# Interface edits in a nanobody designed against a DUF3795 domain-containing protein

The target is a DUF3795 domain-containing protein.

Target sequence: MSEKISFCGLICSECPAFIAKRTNNDEFRKKAVKEWSSEEFPLKIEDINCDGCIDGEELFKGCMMCEVRKCGLEKEVINCAYCGEYPCDTLENVWNMLGIAEARKVLDNIRKAQH

Starting nanobody, numbered sequentially along the chain: QVQLVESGGALVQPGGSLRLSCAASGFDDIFDALRWYRQAPGKEREWVATIYGISGRTAYEDSVKGRFTISRDDARNTVYLQMNSLKPEDTAVYYCAKGVGHFFGRENPNSWGQGTQVTVSS

Here is the predicted structure of the unmutated complex.
């Protein structure tokens, strides 16, 4: 399966911001704004775009501040499955905070395929 | 108000089957990703399965893969967890959770249902 995978194991083809940009679909953007916005993190429709966190030119605002992405870029890894520290507390915190437990399975499988 | 209601939990013998339901008011958007979590006594709540609205892709925790099936019925705004070949270690309170795509506010009470008890005991 030739899929774009984030540093933390998210499948971009399941992400509203990634899909909305590819399809230029404002209905998808409206849904994400409604569900993701808060007073601490206000969003507009124009914010719902993403090319992927590893090599993308445009990123969703929340991914720009992600500590896992920042670390992955500094270490120049393909994703966290290729990191010698895997899994680490920073990654575990992101998985737990966002409730994206399936992302760990994605990276575990990638790691197994390396051996 | 909590807009997710789990049902179907019961006492069942090992090897038995059970089907859980999660009724999700306002579940009419293909972006919604629904998840089942479970929590055994004295343990942290753990992920069981996910179904994405956009693709219908499913994912399962390793210990349930092949035994549990997550599915959704958009006409009824309901997500199901079909549990087969149940084992005592499946005993837990099962929660459904709703998010948009990959993101789900784990700390937000509105993201969770109130849970349904599954007990697998001989």

All structures and binding effects described here are computed, and none is measured.

## 1. V100Y and H102F

The CDR3 edits V100Y and H102F raise computed binding over the starting design, and this variant becomes the running best. Binder Y100 keeps valine's contacts with target K31, E35 and W36, reaches P16 and A32, and adds a backbone hydrogen bond to W36. Binder F102 gives up histidine's hydrogen bond to the target I11 backbone and lies against target L10, C15, W36, F60 and L98. Broader nonpolar packing may explain the gain, although neither edit is tested alone.

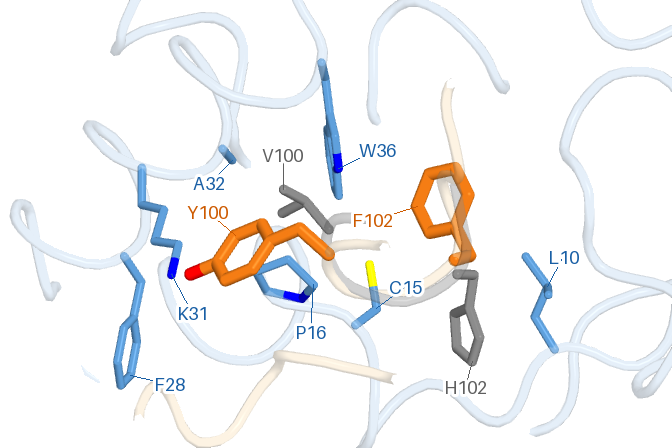
H102F and V100Y near target L10, C15, P16 and W36, with old side chains gray, new ones orange and target residues blue. The close-ups each come from a single predicted structure, whose polar contacts are dashed; some don't hold up in repeat predictions, and the text doesn't count them.

## 2. Y52I and E107P

Y52I in CDR2 and E107P in CDR3 are together expected to help, and both are carried forward. Binder I52 still rests against target E14 but loses tyrosine's packing and hydrogen bond with target E102. Binder position 107 has no lasting contact before or after, and binder F104 loses its links to target L98 and G99. These losses do not explain the improvement.

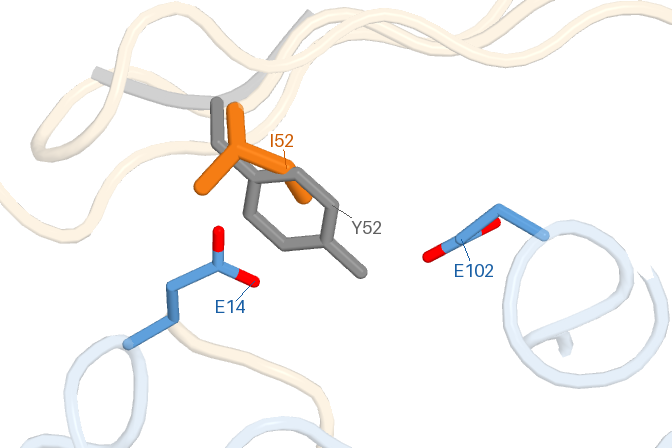
Y52I beside target E14 and E102.

## 3. F102M and F104L

F102M with F104L leaves computed binding about level, so the running best stands. Binder F102, which now lies against target L10 and E14, becomes a methionine that only grazes L10 and nearby nonpolar residues. Binder L104 keeps the contact with target W36 and adds F41 and F60. Wider packing at one CDR3 position may offset looser packing at the other.

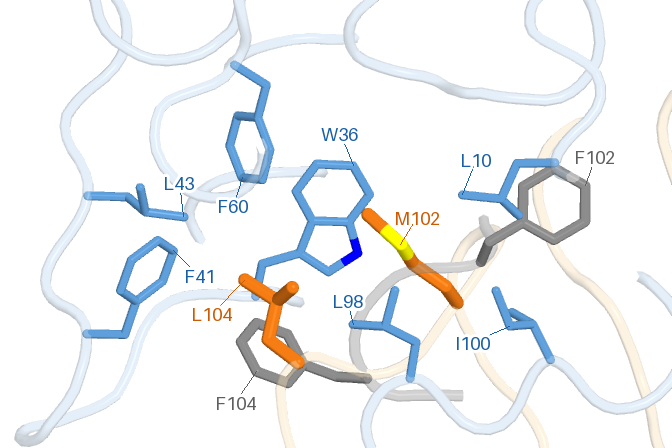
F102M and F104L among target L10, W36, F41, F60 and L98.

## 4. F31R and S55K

With F31R in CDR1 and S55K in CDR2, computed binding falls sharply. In the running best, binder F31 covers target E14, C15, P16, I19 and F28, while binder S55 hydrogen-bonds to E14. The variant cannot be placed reliably on the target, so its contacts are unknown. Long, charged side chains plausibly fit poorly where a ring and a small hydroxyl group sit.

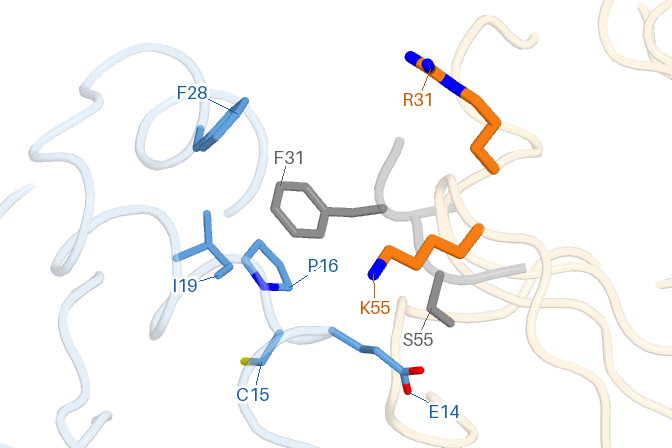
F31R and S55K laid onto the earlier design's pose, near target E14, C15, P16, I19 and F28.

## 5. Y100I and F102K

Y100I and F102K are expected to hurt as a pair. Binder I100 retains only a glancing contact with target W36, and binder K102 just brushes target W36 and L98. Binder F31 also moves from target E14 and C15 toward K31. Losing both rings appears to loosen CDR3, with effects that reach CDR1.

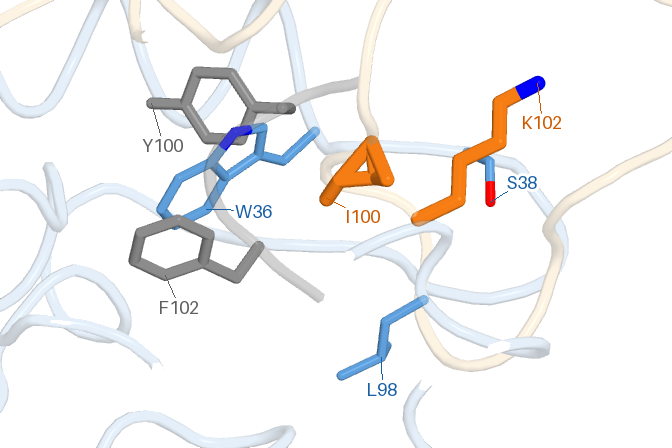
Y100I and F102K near target W36, S38 and L98, with the old binder laid onto the new pose.

## 6. F102R and F103Y

F102R with F103Y makes no appreciable difference to computed binding, and neither is kept. Binder R102 stays against target L10 and exchanges E14 for W36. Binder Y103 meets target L98, giving up phenylalanine's packing with W36 and F60 and its backbone hydrogen bond to W36. Arginine's hydrocarbon stem may supply enough packing to make this an even trade.

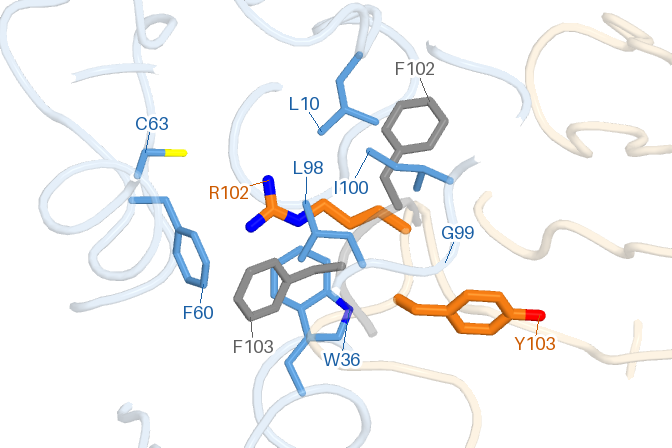
F102R and F103Y near target L10, W36, F60 and L98.

## 7. F31Y and A59R

F31Y together with the CDR2 edit A59R is expected to hurt badly. Binder Y31 holds none of phenylalanine's contacts, and neighbouring I30 loses target F28. Binder R59 gains a salt bridge to target E14, while binder R57 comes off target I11. The added hydroxyl may be unwelcome on a largely nonpolar patch, but the bulky new arginine could also disturb the fit.

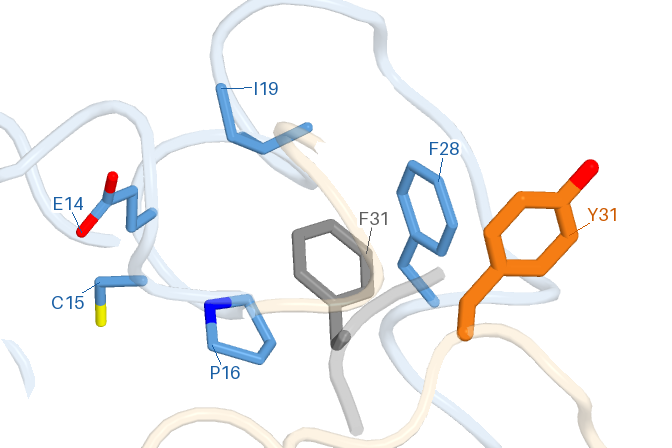
F31Y beside target E14, C15, P16, I19 and F28.

## 8. D29E and Y100P

Computed binding goes down with D29E in CDR1 and Y100P. Binder E29 keeps aspartate's charge but loses its salt bridge to target K31. Binder P100 touches only target W36, and the backbone hydrogen bond to that residue disappears. Proline has neither tyrosine's reach nor a backbone NH, which may contribute to the loss.

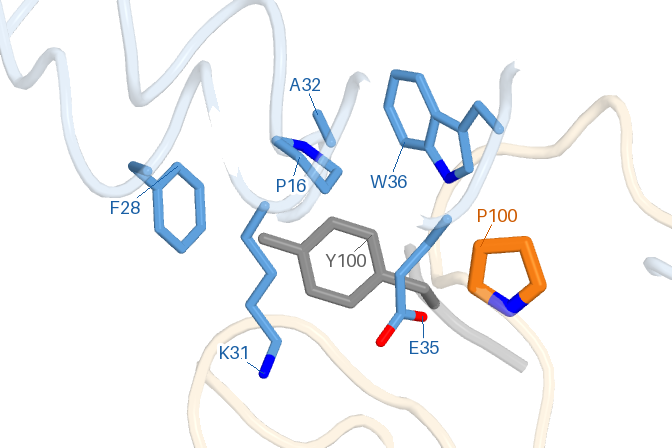
Y100P near target P16, F28, K31, A32, E35 and W36.

## 9. F31L and Y100I

Pairing F31L with Y100I lowers computed binding. Here binder I100 preserves all of tyrosine's contacts, including the backbone hydrogen bond to target W36. Binder L31 keeps target P16, I19 and F28 but trades E14 and C15 for K31. Smaller aliphatic side chains may touch much the same residues as rings while filling the space less completely.

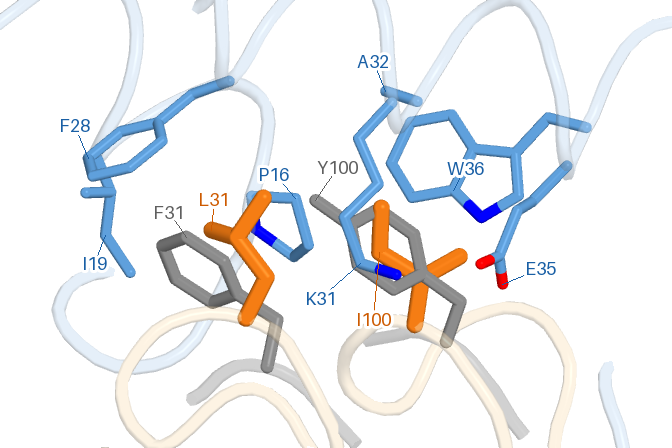
Y100I and F31L among target P16, I19, F28, K31 and W36.

## 10. R57F and F104Q

R57F in CDR2 and F104Q bring a large drop in computed binding. Binder F57 still contacts target I11 but cannot form arginine's salt bridge to E14, and binder I54 and S55 also stop packing against that glutamate. Binder Q104 leaves target W36 and only skims L98 and G99. The loss of a charge pair, of nonpolar packing or of both could be responsible.

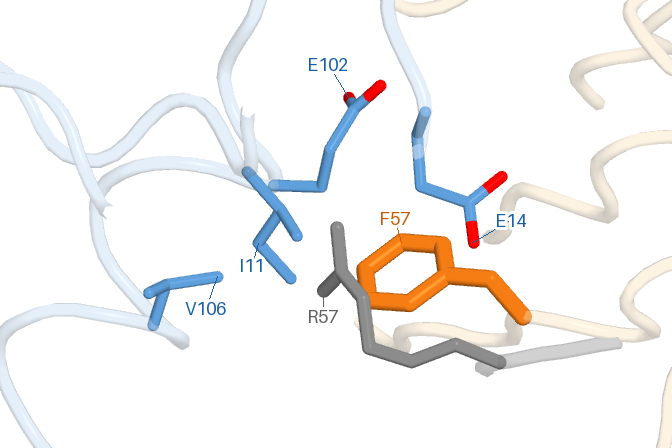
R57F near target I11, E14, E102 and V106.

## 11. I30V and I52N

I30V in CDR1, combined with I52N, is expected to hurt. The shorter binder V30 no longer reaches target F28, while binder N52 stays against target E14 with a more polar side chain. Binder Y100 gains a hydrogen bond to the target F28 backbone, which apparently does not make up for the reduced nonpolar contact.

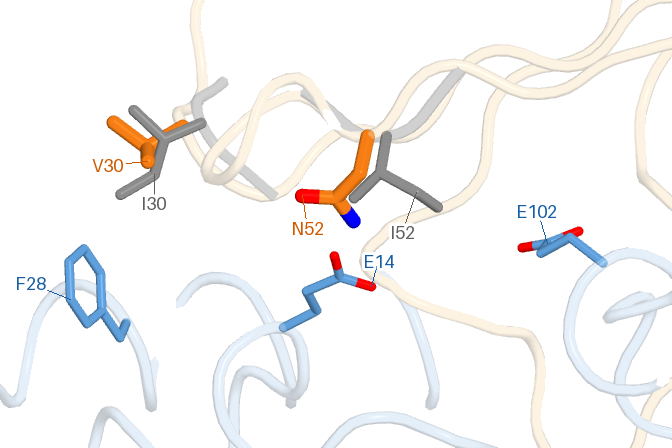
I52N and I30V with target E14, F28 and E102.

## 12. Y100V and F102H

Y100V and F102H restore two starting residues and leave computed binding essentially unchanged, so the running best is retained. Binder V100 only brushes target W36 and L98, binder H102 keeps target L10, and binder F31 loses part of its patch. The thinner contacts do not explain the level outcome. The advantage seen in variant 1 may depend on binder positions 52 and 107, which now differ.

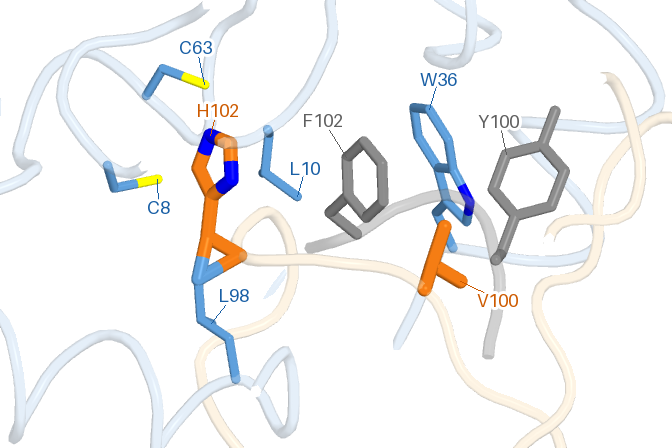
F102H and Y100V near target L10, W36 and L98, with the old binder laid onto the new pose.

## 13. I52Y and Y100D

With I52Y and Y100D, computed binding goes down. Binder Y52 recovers its hydrogen bond to target E102, but binder D100 scarcely reaches target W36. The nanobody shifts, and its I30 and F31 lose contacts. A short, acidic side chain is probably a poor substitute for a ring that lies against nonpolar groups and target E35.

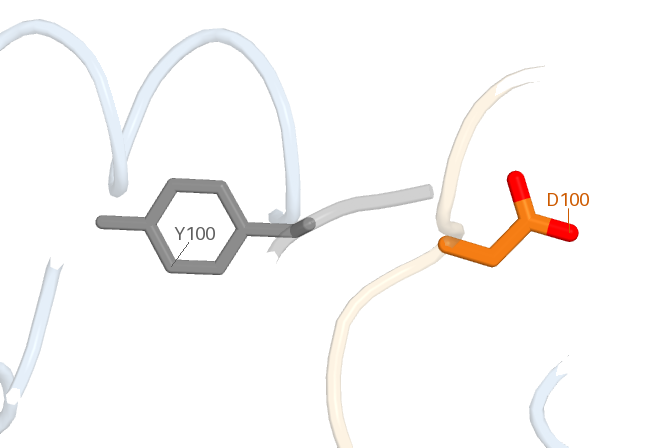
Y100D with the old binder laid onto the new pose and no target residue close enough to draw.

## 14. F102V and F103Y

F102V with F103Y is expected to help, and the variant becomes the running best. Binder V102 contacts target L10 and E102, while binder Y103 leaves target W36 to lie across L10, F60 and L98. Binder F104 gains target F60, and binder Y100 and R106 add hydrogen bonds to the backbones of target F28 and M97, respectively. Variant 6 differs only in having arginine at binder position 102, so valine is the favored partner for Y103, perhaps because it leaves CDR3 room to settle.

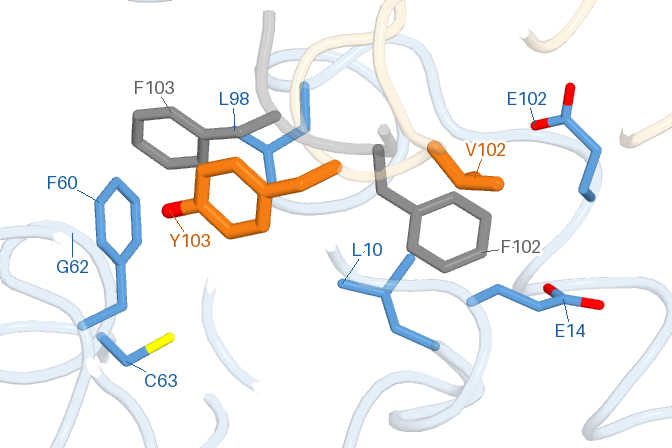
F103Y and F102V among target L10, E14, F60, L98 and E102.

## 15. T50K and R57I

The CDR2 edits T50K and R57I send computed binding steeply down. In the running best, binder T50 hydrogen-bonds to target E102 and binder R57 pairs with target E14. No dependable binding arrangement emerges for the variant. Isoleucine cannot keep the salt bridge, and lysine may be too long for threonine's place despite its complementary charge.

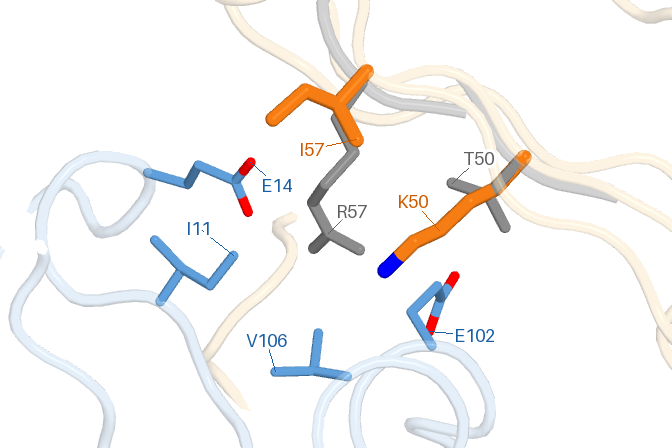
R57I and T50K laid onto the earlier design's pose, near target I11, E14, E102 and V106.

## 16. R57W and Y100R

R57W and Y100R are expected to hurt severely. Binder W57 spreads over target I11, E14, E102 and V106 and hydrogen-bonds to E3, but the E14 salt bridge is gone. Binder R100 keeps only the backbone hydrogen bond to target W36, and the nanobody changes position. Tryptophan's extra contacts seem unable to offset these losses.

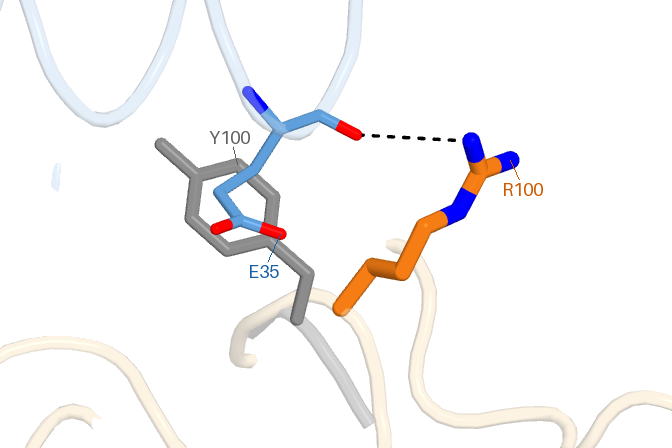
Y100R near target E35, with the old binder laid onto the new pose.

## 17. Y100R and G105T

Computed binding drops far below the running best with Y100R and G105T in CDR3. Binder R100 makes no stable contact. Binder T105 loses glycine's backbone hydrogen bond with target L98 and only grazes M97. Arginine may be disfavored beside target K31, and a branched threonine may prevent the close backbone approach that glycine allows.

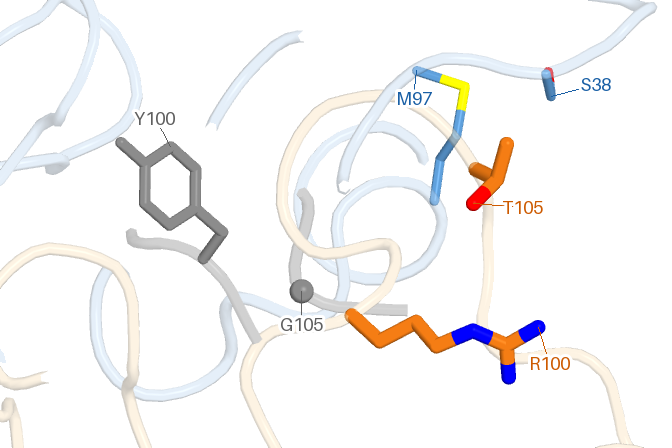
Y100R and G105T near target S38 and M97, with the old binder laid onto the new pose.

## 18. Y100V and V102K

Y100V combined with V102K lowers computed binding. Binder V100 retains only target P16, and binder K102 leaves target L10 and E102 for faint contact with E35 and W36. The nanobody shifts, and its D29 loses the salt bridge to target K31. As in variant 5, a smaller residue at binder position 100 with lysine at 102 appears to unseat CDR3.

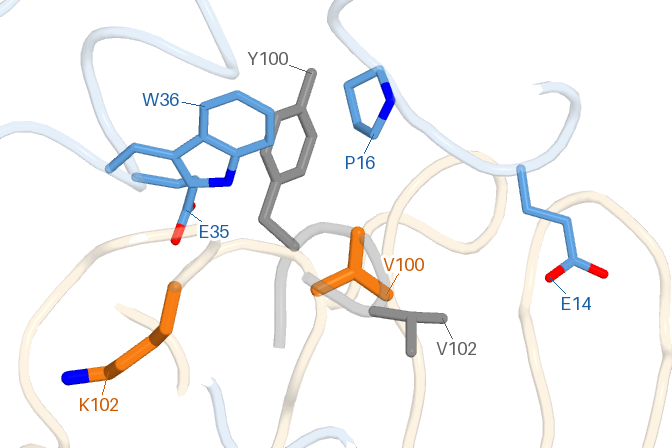
Y100V and V102K near target E14, P16, E35 and W36, with the old binder laid onto the new pose.

## Final design and what the target favors

Variant 14 is the best overall, with computed binding far above that of the start. It carries Y52I, V100Y, H102V, F103Y and E107P, and its interface is predicted with confidence.

Final sequence: QVQLVESGGALVQPGGSLRLSCAASGFDDIFDALRWYRQAPGKEREWVATIIGISGRTAYEDSVKGRFTISRDDARNTVYLQMNSLKPEDTAVYYCAKGYGVYFGRPNPNSWGQGTQVTVSS

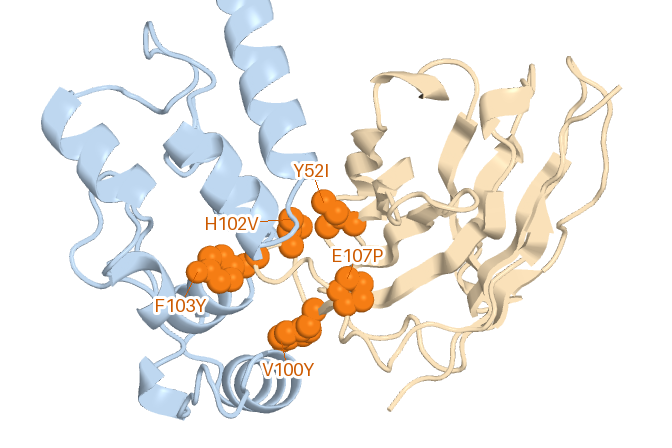
The whole final complex, with the target pale blue, the binder pale orange and side chains that differ from the start as orange spheres.

Because every variant combines two edits, preferences at single positions are mostly inferences. The predictions favor aromatic cover around target P16, F28 and W36, supplied by binder F31 and Y100 with I30 alongside. They also favor a compact, nonpolar valine at binder position 102 next to Y103, which covers target L10, F60 and L98. Binder position 104 appears to suit a nonpolar side chain facing target W36, F41 and F60, while binder G105 and R106 hydrogen-bond to the target backbone around L98.

Around this packing, the favored design matches the target's charged side chains. Binder R57 and S55 engage target E14, binder R35 and T50 engage target E102, and binder D29 and D62 pair with target K31 and K105, respectively.

On the binder, the predictions argue against replacing F31, even with tyrosine, and against exchanging R57 for a hydrophobic residue. They also disfavor variants with a charge or proline at 100, lysine at 50, 55 or 102, glutamine at 104 or threonine at 105. Smaller aliphatic residues at 100 accompany lower computed binding too, except when valine is paired with histidine at 102.